Target, the regulatory protein RecX from Sphingobacteriaceae: MKYTNFNKMLDKKIGKVYTYAEARVKIESYCVYQERSQQEVRDKLYKFNLSTQDVENLIAYLIEENFINELRFARAYVSGKFRIKKWGRRKIMQGLKLKGVPEPLIKKAFSEIIEEEYLDVLKELIDKKRTELGLKRDLKSKNKLYNYALSKGYESNLIFLALSNNELE

Starting binder, a 117-residue nanobody: QVQLQESGGGLVQAGGSLRLSCAASGSTFRPYNMGWYRQAPGKQRELVAVIAGGRTGYADSVKGRFTISRDNAKNTVYLQMDSLRPEDTAVYYCNAFGGSNGGPSYWGQGTQVTVSS

The predicted pose of the binder on its target:
């Protein structure tokens, strides 16, 4: 009836070991649920306690069978973060870099953003925040709105443009 | 990989006008937003004017006197400077900045504008 602290620690550290076939079924479902980066897939597969060779073989299989595509992932990420979260390109770039997406692919994925729409969203973001905070169109309010838009990942010169084209009342 | 070359600077009397040009070369100019900056002696470089998506914006110090425009067919952006004042004396820089905060922006070498009283 002896179950030591060492045995509890060992059980916690030894996760289930999946066969290659079991891992393939699970990782396919993971990729089908939503677009995944290669790094997200790699991280998930290591949690299955697979060898490095099996992990890389499964990633190659997933690419070959089009379960994952790094540019397709990047495009979905850009579109979702911009359209839903209203993130600017700087914040989107940082997020994709953390997902391990190479910068050339990130820049290619930014074609999902039409510049005129980007400028409209930035203006709308600023106008909404002004209304939420009851801000006037004075210099103090401009600075608060500027910093807010910076925090959302918008470029400083475009924020300058957006605040310059707001009529003072 | 855009290369920018400013021209049109020089010496002018107060009240006069100059037109700066910034010609772009390299792969593609069209997707870039464009700006003019200036740096007076002993001061930090400051944003003067921006053109993006058919929209323009100006620093308060130059509003009504300066006009930014672009000709995408000629890969050129302009700064028309009217009613020049001695405090407009600076090196003026053209800047191309694109759809990535983490990607490179491009600067020209600058053109000197000197306004005498």

Residues are numbered sequentially along each chain, not by an antibody scheme. All structures and binding effects here are computed, not measured, and may be mistaken.

The site is mostly helical. From the binder's CDR2, R55 forms salt bridges with target E116 and D120, hydrogen-bonds to the L119 backbone and lies against L119 and L161. Binder V50 rests on target F160 and L161, framework L47 on N157 and F160, and CDR3's F97 on N157 and L158. Hydrogen bonds link binder N33 in CDR1 to target E115, the T56 backbone to target N165, and the G99 backbone to target R89. All edits are to the binder, and the starting design is the first running best.

## Round 1

On the matter of Y58H, S100Y and G102L, predicted binding is essentially unaffected. In CDR3, Y100 settles on target F110, and L102 reaches R89, M93 and F110 where glycine had no stable contact. H58, like the tyrosine, only grazes target F160 and S164. The added packing brings no clear gain, and the edits are dropped.

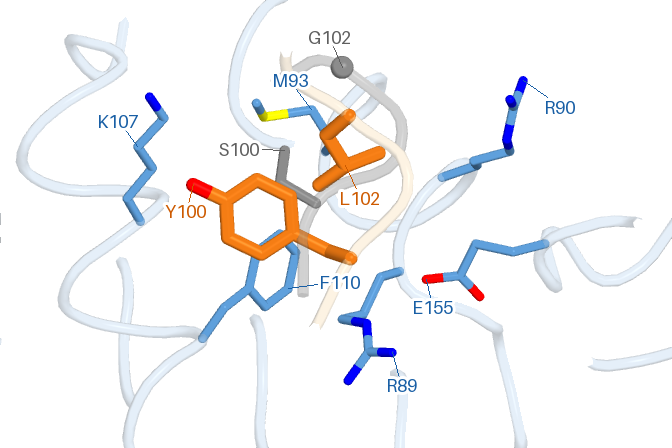
S100Y and G102L near target R89, M93 and F110, with old side chains gray, new ones orange and target residues blue. The close-ups each come from a single predicted structure, whose polar contacts are dashed; a bond that most other predictions lack is treated as absent in the text.

## Round 2

The G53K, G102H, P104Y variant, modelled with the target, is seemingly no different as a binder. K53 extends onto target E115 and L119, while H102 meets R89 and F110 and hydrogen-bonds to E155. Y104 loses proline's faint touch on target K107. Extra contacts again fail to pay, and nothing is kept.

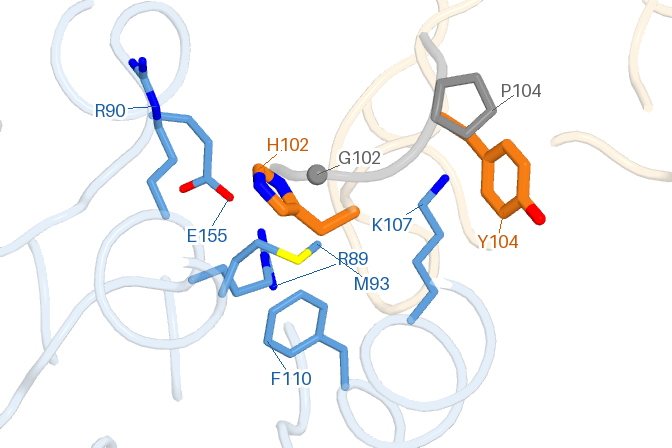
G102H and P104Y near target R89, K107, F110 and E155, with the old binder laid onto the new pose.

## Round 3

The binder with A52S, T56S and F97Y is a weaker predicted hit than the running best. S56 loses the backbone hydrogen bond to target N165, and Y97 leaves N157 and L158 to bond with E155. S52 puts a hydroxyl beside target L119 and L161, possibly a poor match for leucines. The edits are discarded.

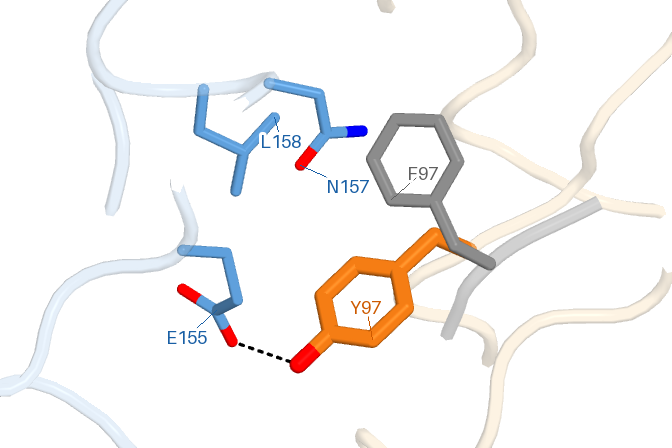
F97Y beside target E155, N157 and L158.

## Round 4

N33K, R55L and F97E: a far worse binder, by prediction. The variant has no reliable placement, so only the old contacts can guide us. Leucine cannot reproduce R55's salt bridges to target E116 and D120, and glutamate brings charge where F97 covered L158. K33 also replaces the partner of target E115. None is kept.

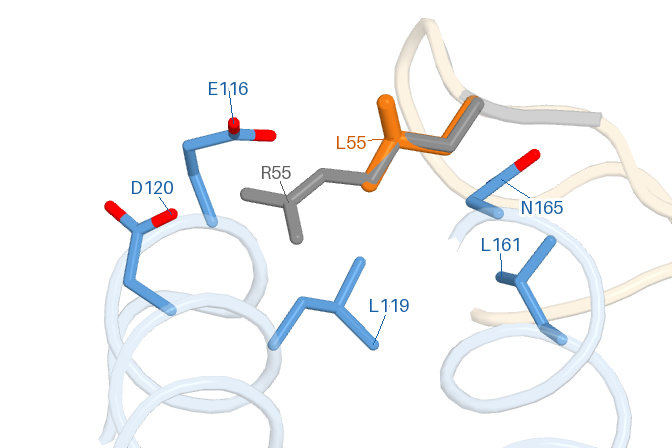
R55L near target E116, L119, D120 and L161, with the variant laid onto the earlier pose.

## Round 5

Model output for R55Q, G102Y and G103S: impaired binding. Q55 still lies on target L161 and hydrogen-bonds to K123, but the salt bridges are gone, which plausibly explains the loss. Y102 finds target M93, and S103 skims K107 as glycine did. Binder D60 also comes near the like-charged target E167. The running best stands.

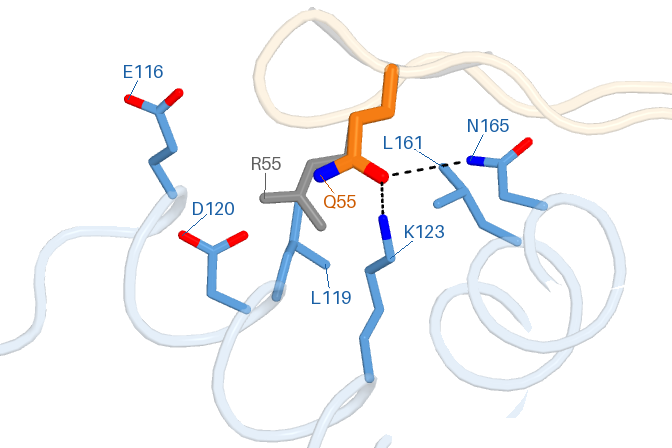
R55Q among target E116, D120, K123 and L161.

## Round 6

With A52L, G53L and Y58L, predicted binding suffers badly. L52 presses on target L119 and L161, and L53 on the acidic E115 and E116, while L58 remains peripheral. Binder N33 loses its bond to target E115, and F97 its contact with L158. The added CDR2 bulk may displace these neighbours, and the variant is set aside.

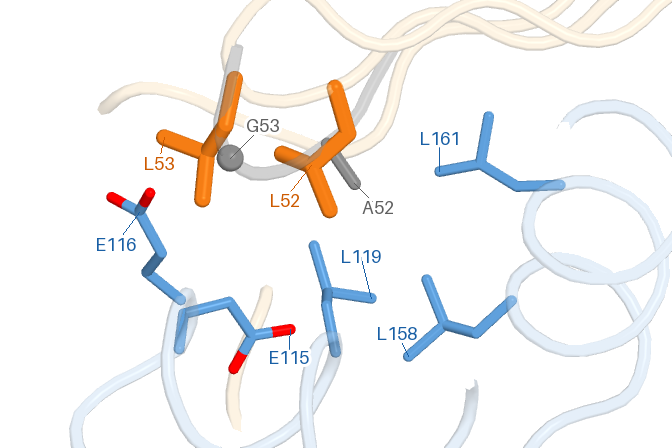
A52L and G53L against target E115, E116, L119 and L161.

## Round 7

The modelled Y58F, F97Y, P104T variant seems to bind about as well as the running best. Y97 lies on target E155 and N157 instead of N157 and L158, while F58 and T104 stay marginal. Binder G99 loses its bond to target R89, but Y32 gains one to E116. The edits are not kept, though they suggest F97Y alone does not explain round 3.

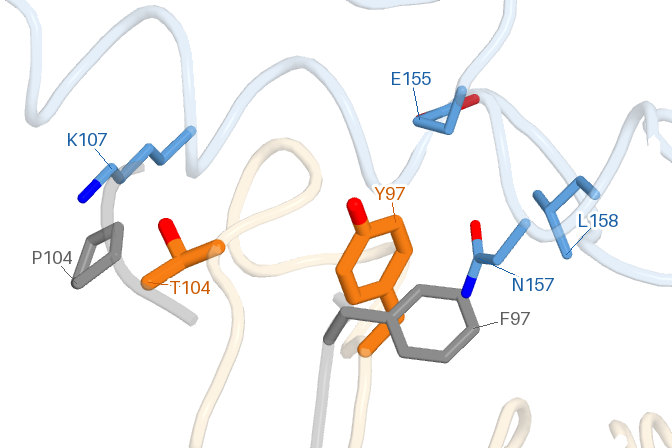
F97Y and P104T with target K107, E155, N157 and L158.

## Round 8

The binder with G57M, G102K and P104D is predicted to be a much weaker hit than the running best. No dependable complex emerges. G57 sat close to target F160, L161 and S164, where methionine may not fit, and K102 could bring positive charge near target R89. Both explanations are tentative, and the edits are dropped.

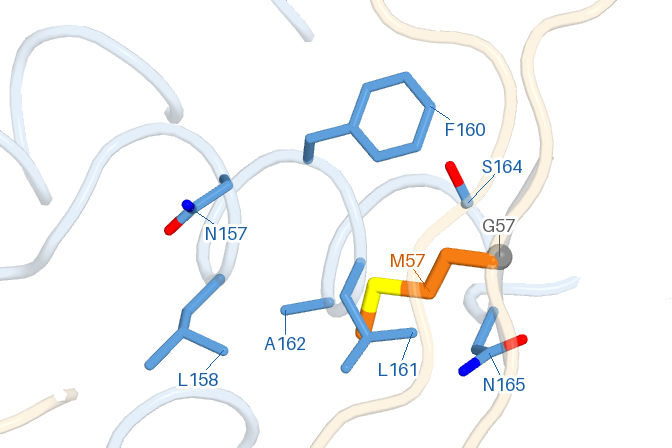
G57M near target F160, L161 and S164, with the variant laid onto the earlier pose.

## Round 9

G99Q, G102P and G103N: a better binder in the prediction. Q99 keeps the backbone bond to target R89 and adds packing on E115. P102, where glycine had no steady partner, nestles against target R89, R90, M93, F110 and E155, and N103 brushes R90 and M93. Binder K63 gains a salt bridge to target E167.

Replacing these glycines may stiffen CDR3 in a shape that suits the patch, though no edit is tested alone. This becomes the running best.

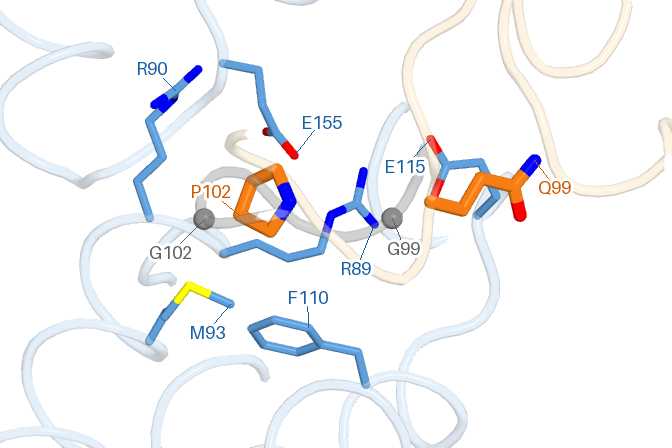
G102P and G99Q with target R89, R90, M93, F110 and E115, with the old binder laid onto the new pose.

## Round 10

Model output for A52D, R55K and S100N: severely impaired binding. There is no trustworthy pose. D52 would place a charge beside target L119, L158 and L161. K55 stays positive but lacks arginine's broad hydrogen-bonding head for target E116 and D120. The serine replaced by N100 made only light contact. Nothing carries forward.

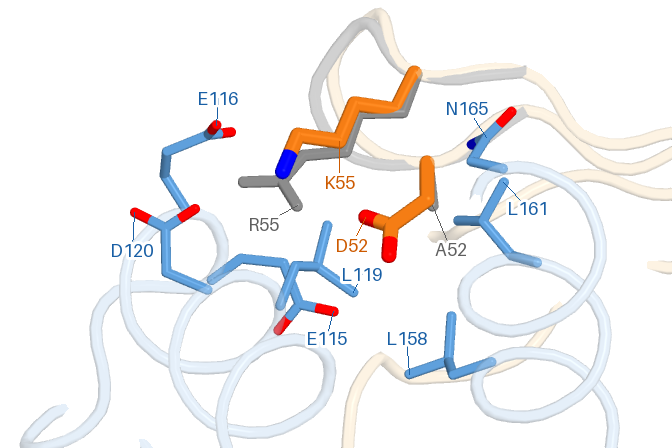
R55K and A52D near target E116, L119, D120 and L161, with the variant laid onto the earlier pose.

## Round 11

As for G53P, G57T and S100G, predicted binding suffers greatly. The binder cannot be placed with confidence. Both CDR2 glycines lay close to the target, G53 by E116 and L119, and G57 by F160, L161 and S164. Proline and branched threonine may distort or crowd that loop, while G100 may loosen CDR3. The running best is unchanged.

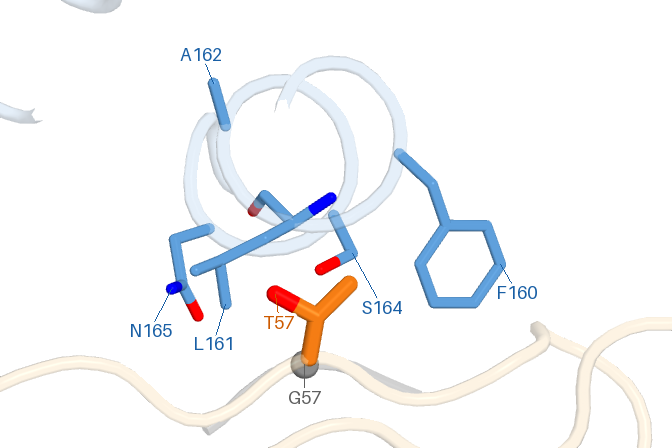
G57T near target F160, L161 and S164, with the variant laid onto the earlier pose.

## Round 12

Modelled in complex, the N33I, F97Q, P102Q variant is seemingly a weaker binder. I33 trades the hydrogen bond to target E115 for packing on L158, and Q97 bonds to N157. Q102 touches only target K107 and F110, giving up most of proline's patch, and binder Q99 loses R89 and E115. CDR3 appears less well seated, and the edits are discarded.

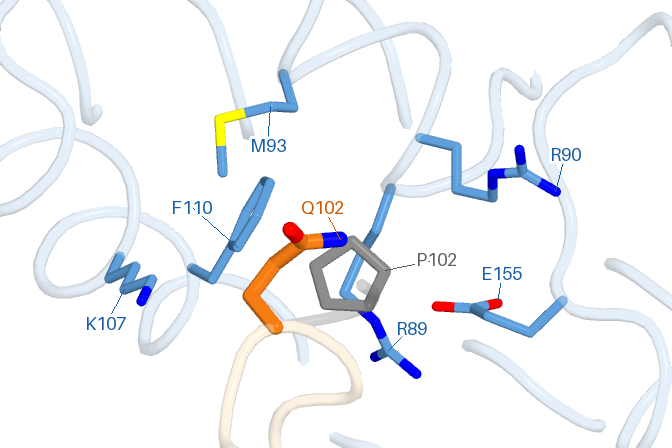
P102Q among target R89, M93, K107 and F110.

## Round 13

The binder with G53T, Y58A and N101G is a predicted hit comparable to the running best. T53 gains packing on target E115 and L119 and a hydrogen bond to E116, while G101 gives up asparagine's contact with K107. A58 skims target F160 and S164 as tyrosine did, so the ring seems dispensable. The edits are not adopted.

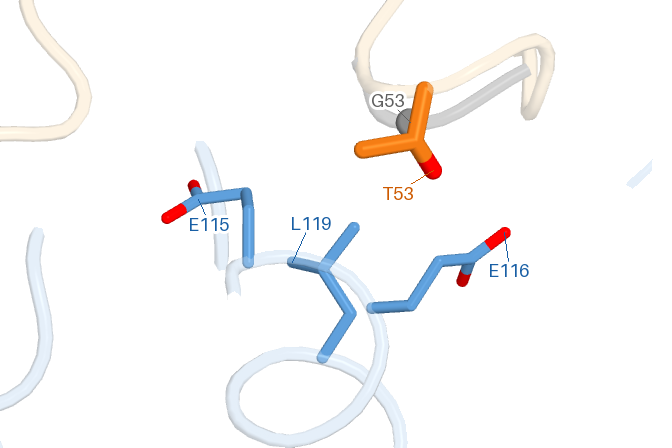
G53T beside target E115, E116 and L119.

## Round 14

G53S, G57D and N101D: a much worse predicted binder. No convincing pose is found. Since position 53 has accepted threonine and lysine, serine is an unlikely culprit. Suspicion falls more on D57, which adds bulk and charge near target L161, although D101 may contribute. All are dropped.

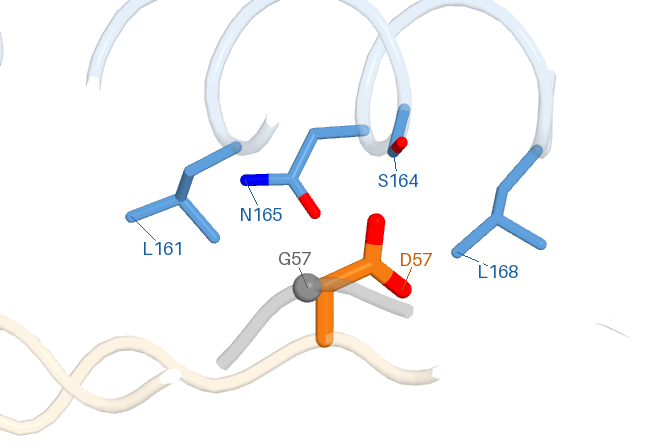
G57D near target L161, S164, N165 and L168.

## Round 15

Model output for F97V, G98D and P104V: improved binding. V97 only grazes target N157, giving up phenylalanine's packing, and neither D98 nor V104 has a lasting target contact. The edited residues' own contacts therefore do not explain the gain.

Elsewhere, binder N33 now lies on target L158, and N101 meets M93 and hydrogen-bonds to E103, although K63 loses its salt bridge. The loops may have resettled. This variant becomes the running best.

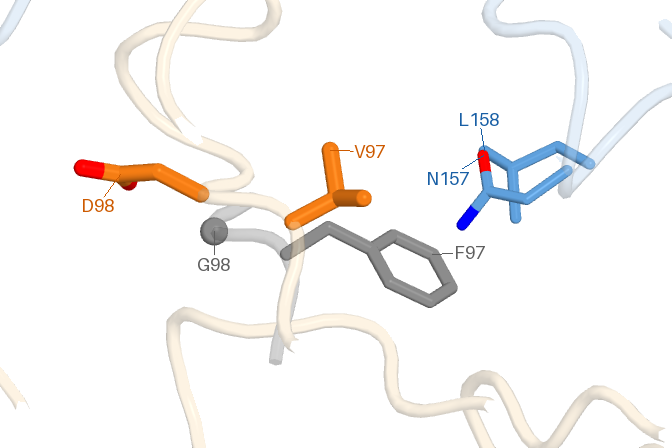
F97V and G98D near target N157 and L158.

## Round 16

With V50N, A52I and P102H, predicted binding suffers. N50 stays on target F160 and L161 and bonds to the N157 backbone, while I52 pushes against L158 and L161. H102 reaches only target M93 and K107. Binder N33 loses E115 and L158, and Q99 its bond to R89, suggesting that the new side chains disturb their neighbours. The edits are left behind.

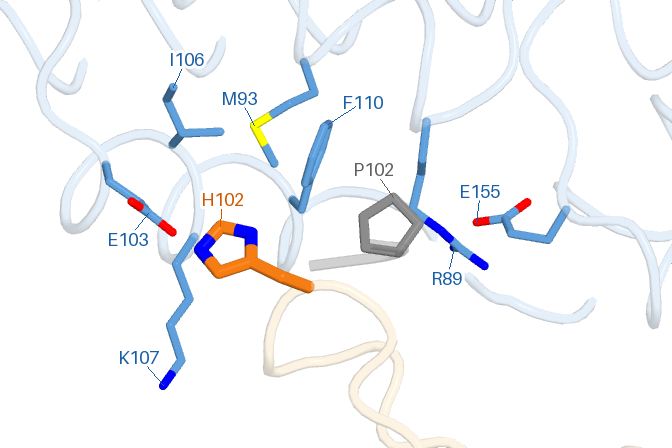
P102H among target R89, M93, K107 and F110.

## Round 17

The G57P, Y58L, N101T variant, modelled with the target, seems a far weaker binder. P57 lies on target L161 and L168, and L58 only brushes L161. Binder R55 shifts toward target L168 and E169, losing its bond to the E116 backbone, and V50 leaves F160. T101 exchanges target M93 and E103 for K107. CDR2 appears to have slipped along the surface, and the edits are not kept.

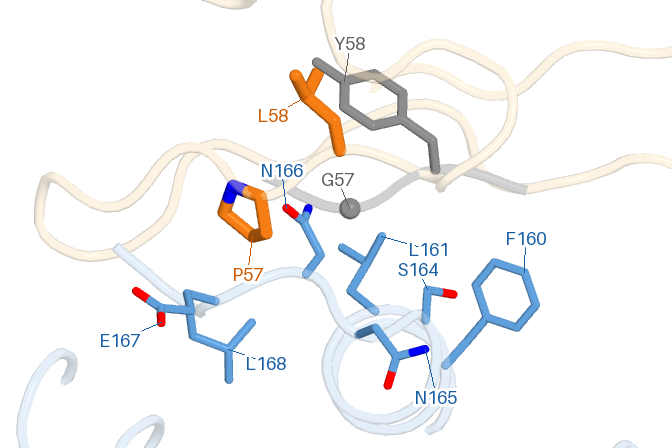
G57P and Y58L near target F160, L161, S164 and L168.

## What the target favors

The overall best is the round 15 design, carrying F97V, G98D, G99Q, G102P, G103N and P104V. It is predicted to bind far better than the start, with a confidently modelled interface.

Final sequence: QVQLQESGGGLVQAGGSLRLSCAASGSTFRPYNMGWYRQAPGKQRELVAVIAGGRTGYADSVKGRFTISRDNAKNTVYLQMDSLRPEDTAVYYCNAVDQSNPNVSYWGQGTQVTVSS

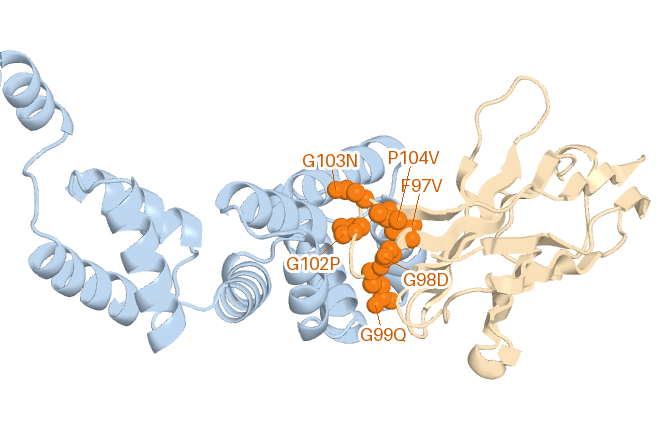
The final complex, with the target pale blue, the binder pale orange and side chains that differ from the start as orange spheres.

Because edits always come in groups, preferences at single positions are inferences. The predictions favor keeping the binder's CDR2 as it starts. Arginine at 55 pairs with target E116 and D120 while covering L119 and L161. Nonpolar L47, V50 and A59 gather around target F160, the T56 backbone bonds to N165, and framework D60 pairs with K142. Small residues suit positions 52 and 57: every variant replacing A52 or G57 is predicted to bind worse, as is every one replacing R55 or N33, the partner of target E115.

In CDR3, the predictions favor proline at 102 against target R89, R90, M93, F110 and E155. Alongside it, Q99 holds target R89 through its backbone and rests on E115, and N101 bonds to E103. Position 97 needs no aromatic ring, as valine serves in the best design. Positions 53 and 58 accept several side chains without evident gain, though leucine at either appears only in much weaker predicted binders.

The predictions argue against losing the arginine, crowding CDR2 or placing charge against the target's leucines. They also give little reward for new contacts alone, particularly when established ones are displaced.